# A helical minibinder against a leucine-rich repeat protein

A tyrosine at the end of a short strand sits amid the largely hydrophobic site on this target, a leucine-rich repeat (LRR) protein from the FCB group. Nearby lie a greasy terminal loop and a small helix bearing a glutamate.

Target sequence, possibly one domain of the protein: MRNKLLILSCFLSISFWAQNTYVPDDNFEQALIDLGYDNVLDDYVLTSNITNVTSLQISNKGIQDLTGIESFTSLQQLFYIIMY

Starting minibinder, 94 residues: DVLAEVLEAFEEFRRAGERVIRRAERLRRDPESYRRAFYVMYGIARRLLREALSPGDAEERREALRRARRLLRIFTQHMRRNDEALDEVERRLQ

Backbone model:
Amino acid sequence: MRNKLLILSCFLSISFWAQNTYVPDDNFEQALIDLGYDNVLDDYVLTSNITNVTSLQISNKGIQDLTGIESFTSLQQLFYIIMY
Amino acid sequence: DVLAEVLEAFEEFRRAGERVIRRAERLRRDPESYRRAFYVMYGIARRLLREALSPGDAEERREALRRARRLLRIFTQHMRRNDEALDEVERRLQ
Repeated sequence: MRNKLLILSCFLSISFWAQNTYVPDDNFEQALIDLGYDNVLDDYVLTSNITNVTSLQISNKGIQDLTGIESFTSLQQLFYIIMY
Repeated sequence: DVLAEVLEAFEEFRRAGERVIRRAERLRRDPESYRRAFYVMYGIARRLLREALSPGDAEERREALRRARRLLRIFTQHMRRNDEALDEVERRLQ
């Protein structure tokens, strides 16, 4: 009984991380909300919402940590700072 | 060899970032923003490489290295686009 509960708990935890991308920077997560890829500031975005994104325009958002960017597996272009 | 390709991509990113920062410094065009962006990207790339080199399944390692290489190429493209824009500014000032 106890071992089956521990195994199930580990499996459920692995499933959460497989479905959600950690985005700790609130400005980055807000930029994703503004783009329609997320809907709540909770440090996570559904990975399925971002895996097909090819161009990410997040310039001038005050983002200081791009953790989560590694889950944008189809990304081809990133706009992170202003170009002149 | 994927690891060799990642290390090469990392060096290419470093050179592109240093070049745009030096140009921004020369032109007095907000070098701190380019420096900050470089260090943010550098930190992620360094973490991904460290994680990809951790002990583990060989196929998972290769996939992590491919992901790191792809991201480094995107970061390099970002730095090069900015350097090209600053090069255009520099040419118009001459």

All structures and binding outcomes here are computed, not measured.

Initially, binder helix 2 lies against target Leu66, Glu70 and Tyr80, while helix 3 follows the target from Thr73 to Tyr84. Each round makes one or two swaps in the current lead, the best binder so far.

## The two contact helices and the loop before them

Round 1 pairs Ile44Glu with Ile74Phe. Provided both are present, the binder's predicted hold loosens greatly. The original isoleucines rest on target Leu66 and Ile69, and on Leu75 and Gln76, respectively. The variant cannot be placed reliably, so buried charge at 44 and crowding at 74 are only possible explanations.

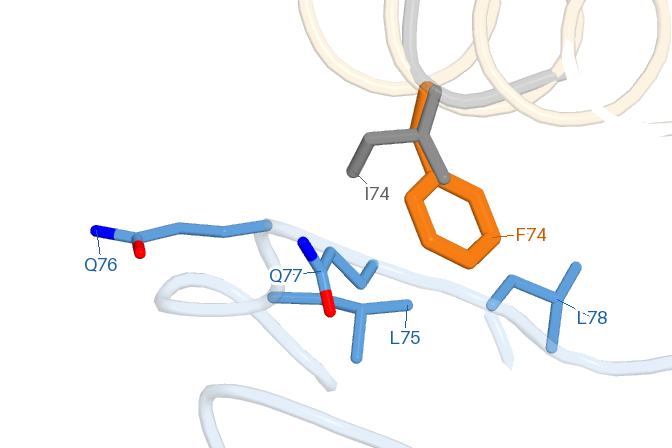
Ile74Phe overlaid on the earlier pose, with the old side chain gray, the new one orange and target Leu75 to Leu78 blue. Throughout, dashed lines are the polar contacts of just the one model drawn; some don't hold up in repeat predictions, and the text doesn't count them.

Under Ala37Val and Ile74Tyr, in round 2, modelled affinity moves sharply downward. Binder Ala37 originally fits against target Tyr80 and Ile81. Both swaps add bulk where space may be tight, but again there is no dependable pose to inspect.

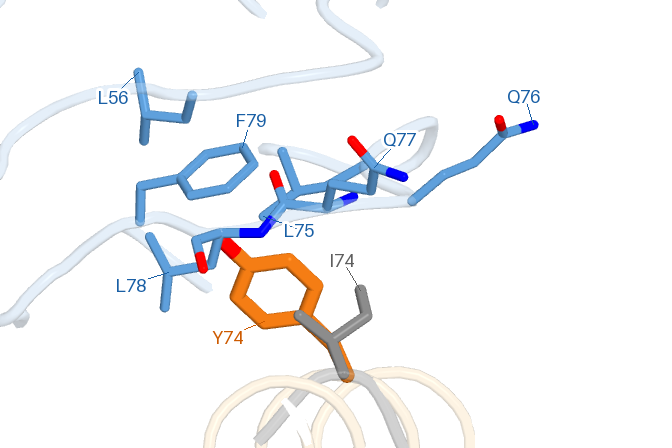
Ile74Tyr overlaid on the earlier pose, near target Leu56 and Leu75 to Phe79.

With the current lead as the baseline, Arg29Tyr in round 3 keeps predicted affinity about level. In this binder loop, arginine grazes target Tyr84, and tyrosine only brushes Met83 and Tyr84, probably too lightly to matter. The swap is dropped.

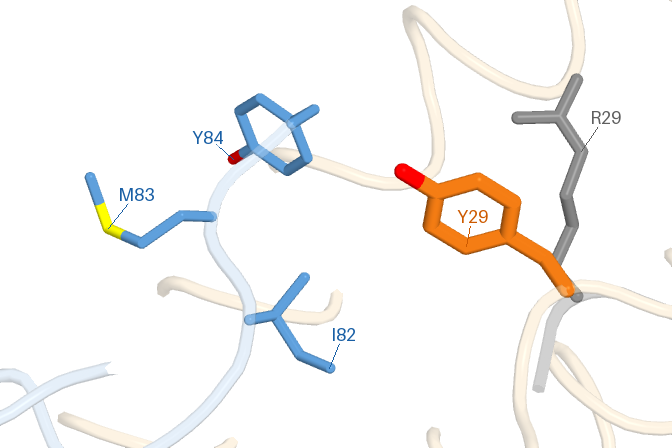
Arg29Tyr beside target Ile82, Met83 and Tyr84.

Round 4 combines Arg70Gln and Gln77Asp, and the expected hold stays much the same. Binder position 70 trades a hydrogen bond to the backbone of target Thr73 for one to that of Leu75, plausibly an even exchange. Binder position 77 remains peripheral, and neither swap is kept.

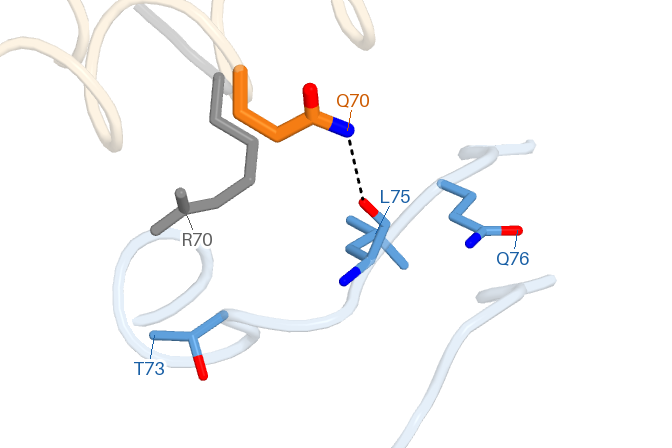
Arg70Gln near target Thr73, Leu75 and Gln76.

Under round 5's Val40Thr, computed affinity moves downward. Valine touches target Gln64, Leu66 and Tyr80, whereas threonine retains only Leu66. The two side chains have similar shapes, which suggests that a hydroxyl serves this patch less well than a methyl.

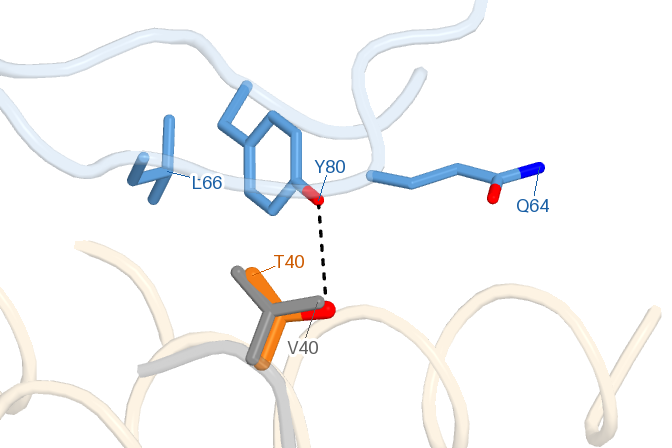
Val40Thr among target Gln64, Leu66 and Tyr80.

## Along the target's strand and its flanks

Against the current lead, still the starting design, Ala85Asp in round 6 greatly lowers predicted affinity. Alanine sits against target Tyr84, but aspartate finds no lasting partner. A carboxylate is costly to strip of water and probably suits this hydrophobic loop poorly.

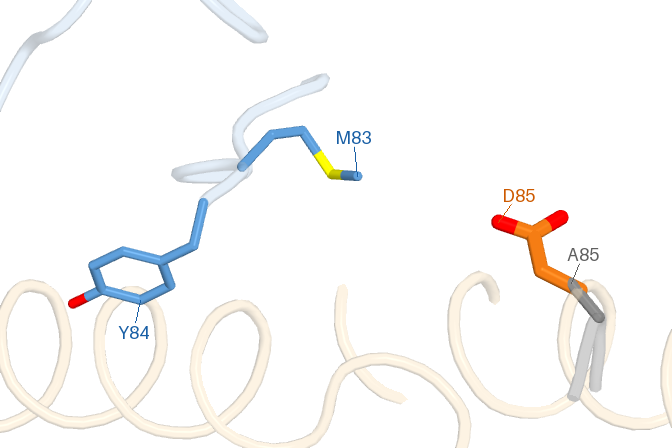
Ala85Asp beside target Met83 and Tyr84.

Round 7 introduces His78Val, and the modelled hold tightens. Histidine contacts target Phe79, Tyr80 and Ile81, hydrogen-bonding to the backbone of the latter two. Valine instead nestles against target Leu78 and Tyr80, while binder Tyr34 and Ala37 shift to target Ile82 and binder Met41 gains target Leu66. Better nonpolar fit apparently outweighs the lost hydrogen bonds. This variant becomes the current lead.

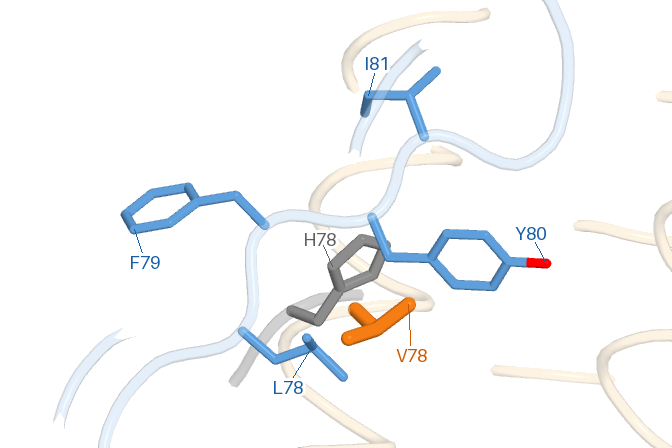
His78Val against target Leu78 to Ile81.

Under Leu71Tyr, in round 8, predicted affinity falls. Leucine touches target Glu70; tyrosine adds packing with Ile69 and hydrogen bonds to the target backbone at Ile69, Glu70 and Phe72. Binder Ile44, however, loses target Glu70, so the larger ring may make its contacts at a neighbour's expense.

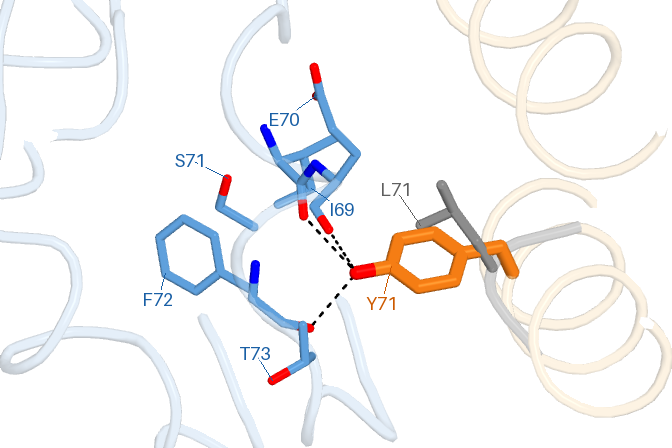
Leu71Tyr alongside target Ile69 to Thr73.

Relative to the current lead, Arg29Trp and Ser33Arg in round 9 raise expected affinity. Binder position 29 extends its contact from target Met83 to Tyr84 as well. Where serine merely skims target Ile82, arginine lies along Ile82 and Met83, and binder Tyr34 gains a hydrogen bond to that methionine's backbone. Fuller coverage of the terminal loop is a likely reason, though the credit cannot be divided. Both swaps are carried forward.

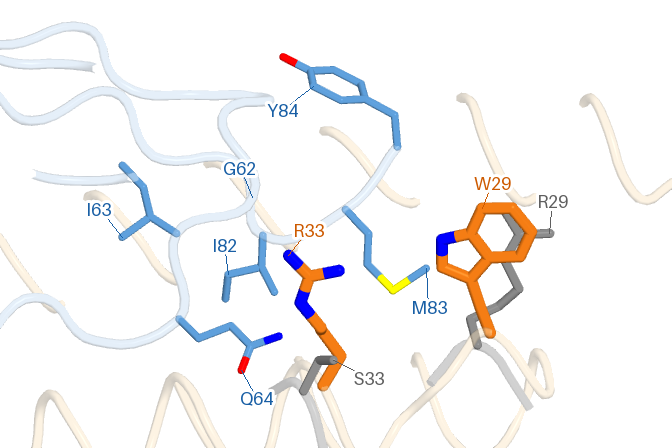
Arg29Trp and Ser33Arg near target Gly62 to Gln64 and Ile82 to Tyr84.

Round 10 pairs Arg67Gln with Ile74Lys. Provided both are present, the computed hold loosens markedly. Binder position 67 loses a faint contact with target Thr73. Isoleucine at 74 spans target Leu75, Gln76 and Leu78, whereas lysine keeps only Leu75, adding a backbone hydrogen bond. Lost hydrophobic packing seems the likelier cause, although the swaps are not tested separately.

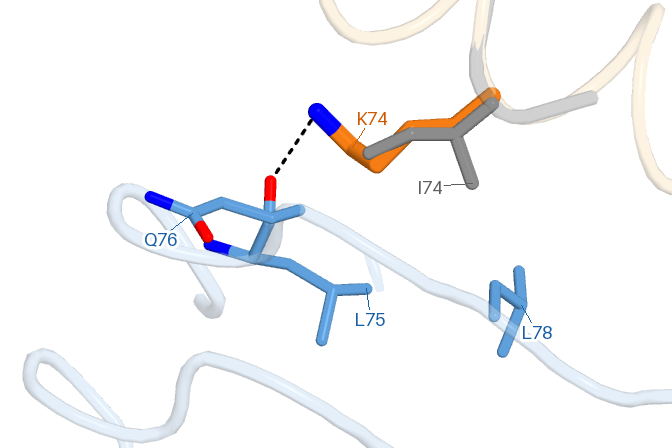
Ile74Lys beside target Leu75, Gln76 and Leu78.

## The binder loop and the start of helix 2

Under Arg28Glu, in round 11, predicted affinity scarcely moves. Neither side chain steadily engages the target, which may explain why even a charge reversal is tolerated. The current lead stands.

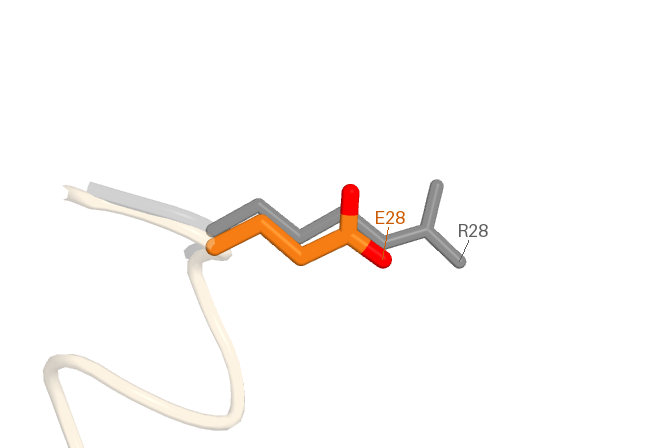
Arg28Glu, with no target residue close enough to be drawn.

With the current lead as the baseline, Ala37Pro and Ala68Leu in round 12 raise modelled affinity. Proline retains alanine's contact with target Ile82 and adds Tyr80. Although proline often disturbs helices, its compact ring may fit well here. Binder position 68 makes no stable target contact before or after, but could act through the binder's fold. Both swaps join the current lead.

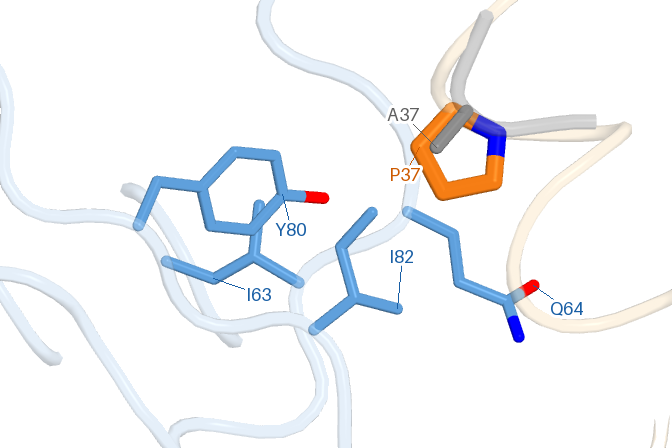
Ala37Pro among target Ile63, Gln64, Tyr80 and Ile82.

Round 13 brings Arg33Ser and Pro37Val, and the predicted hold loosens. Serine still meets target Met83, and valine still meets Tyr80 and Ile82, so these contacts explain little. Binder Trp29 does lose target Met83, hinting at an indirect effect.

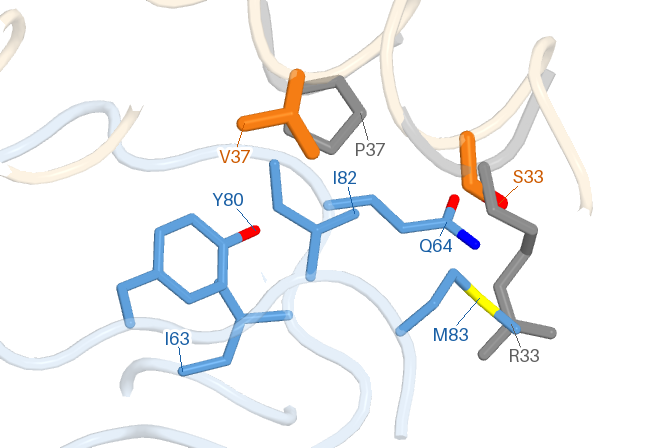
Pro37Val and Arg33Ser near target Tyr80, Ile82 and Met83.

## Across the faces of helices 2 and 3

Under round 14's Arg81Glu, computed affinity stays roughly where it is. Arginine hydrogen-bonds to the backbone of target Leu78 and leans on Phe79, while glutamate only grazes target Leu78 and Ile81. The arginine's contacts thus appear dispensable, though it stays in the current lead.

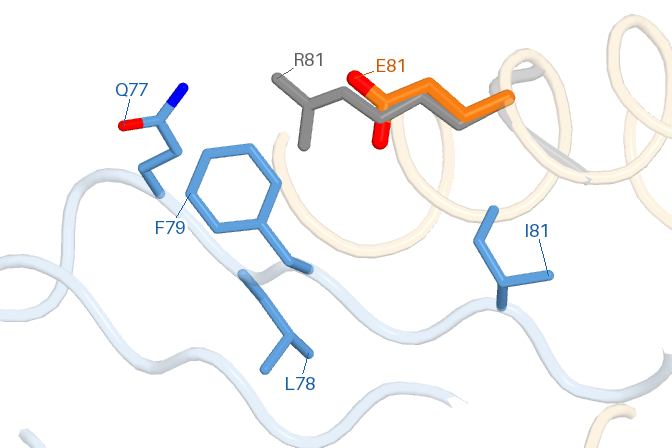
Arg81Glu beside target Gln77, Leu78, Phe79 and Ile81.

Compared with the current lead, Tyr34Ala and Leu48Ala in round 15 lower predicted affinity. Binder position 34 nearly lets go of target Ile82 and Met83. Target Glu70 loses both its packing with binder Leu48 and its salt bridge with binder Arg47. Either truncation could be responsible.

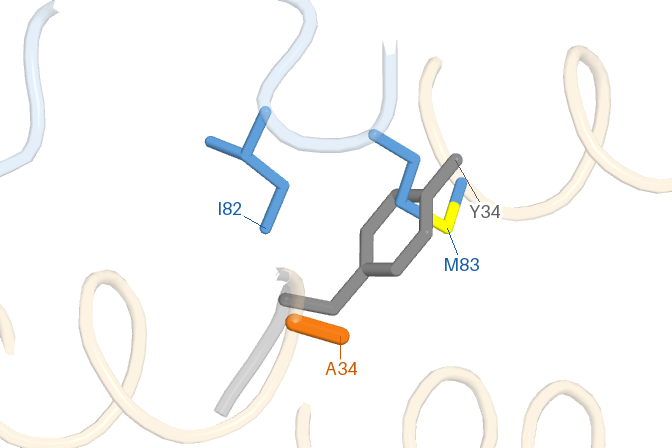
Tyr34Ala beside target Ile82 and Met83.

Round 16 combines Tyr34Ile and Arg70Val. With both present, the expected hold is about unchanged. Isoleucine preserves the packing against target Ile82 and Met83, suggesting that an aromatic ring is unnecessary. Valine forfeits the hydrogen bond to target Thr73, but binder Trp29 and Arg33 gain bonds to the target backbone that may compensate. Neither swap is retained.

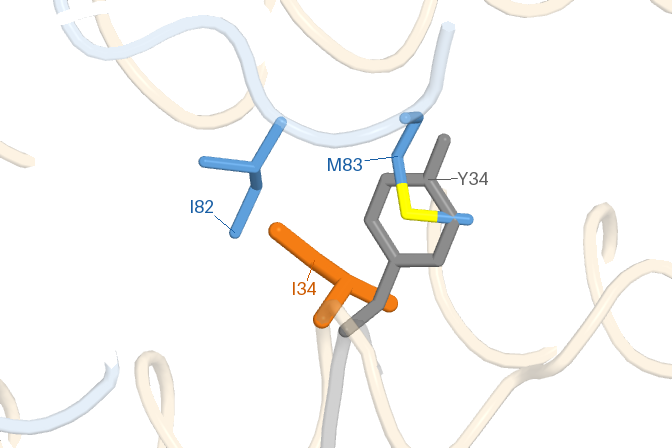
Tyr34Ile beside target Ile82 and Met83.

Under Met41Phe and Arg81Gly, in round 17, modelled affinity drops steeply. Phenylalanine keeps methionine's contact with target Leu66 and adds Tyr80, while glycine loses the target strand. Binder Asp30, Arg33 and Tyr34 all lose target Met83. Since glutamate is tolerated at binder position 81, the missing arginine contacts seem an insufficient explanation; glycine may weaken the helix, or phenylalanine may displace helix 2.

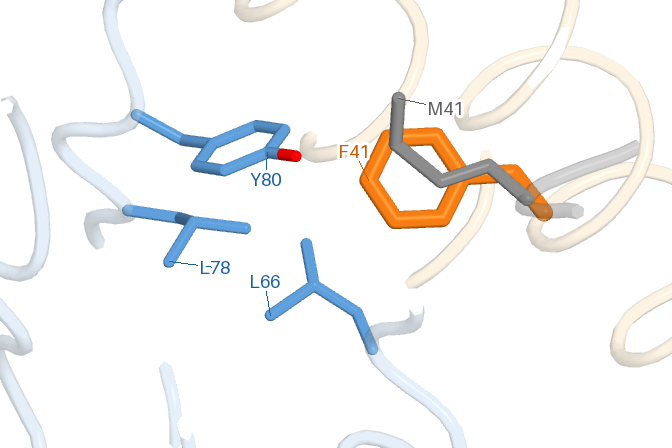
Met41Phe among target Leu66, Leu78 and Tyr80.

Against the current lead, Arg33Phe and Val78Met in round 18 greatly lower predicted affinity. Phenylalanine adds target Ile81 and Ile82 to arginine's Met83 contact, and methionine adds target Ile81 to valine's Leu78 and Tyr80. Yet binder Asp30, Pro37 and Ile44 lose target Met83, Ile82 and Glu70, respectively. The new bulk may unseat the surrounding interface.

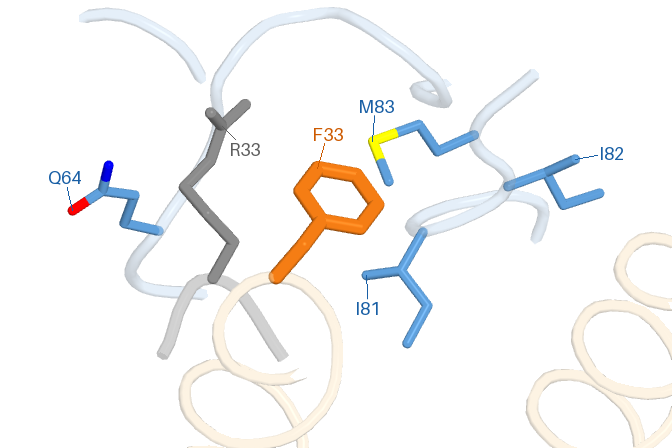
Arg33Phe near target Gln64 and Ile81 to Met83.

## The whole interface

The best design is the lead from round 12, carrying Arg29Trp, Ser33Arg, Ala37Pro, Ala68Leu and His78Val. It is predicted to bind far better than the starting design, and its interface is modelled with confidence.

Final sequence: DVLAEVLEAFEEFRRAGERVIRRAERLRWDPERYRRPFYVMYGIARRLLREALSPGDAEERREALRRLRRLLRIFTQVMRRNDEALDEVERRLQ

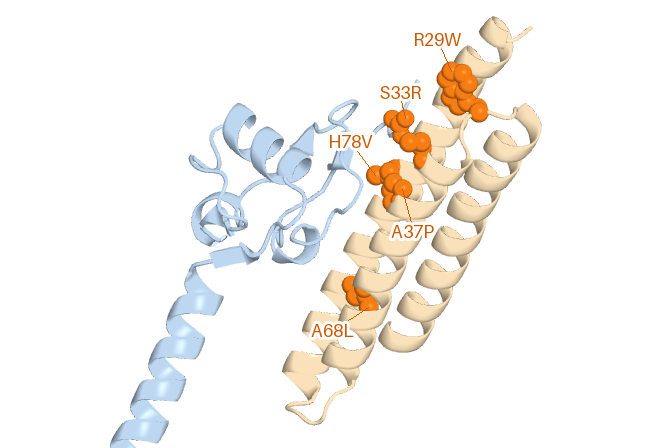
The final complex, with the target pale blue, the binder pale orange and side chains that differ from the start as orange spheres.

The predictions favor a binder that meets the target's strand with compact, branched hydrophobic side chains: valine at 78 against target Leu78 and Tyr80, and isoleucine at 74 against target Leu75, Gln76 and Leu78. Over the target's terminal loop they favor broad coverage from binder Trp29, Arg33, Pro37 and a sizeable hydrophobic residue at 34. That evidence comes from paired swaps, with Pro37 accompanied by Leu68.

Around target Leu66 and Glu70, the favored binder keeps nonpolar side chains at 40, 41, 44, 48 and 71, plus the salt bridge from its Arg47. The predictions argue against threonine at binder position 40, tyrosine at 71 and especially aspartate at 85. Less directly, they discourage charge at 44 or 74, added bulk at 41, 74 or 78, and glycine at 81. Throughout, they tend to favor close nonpolar fit over extra hydrogen bonds.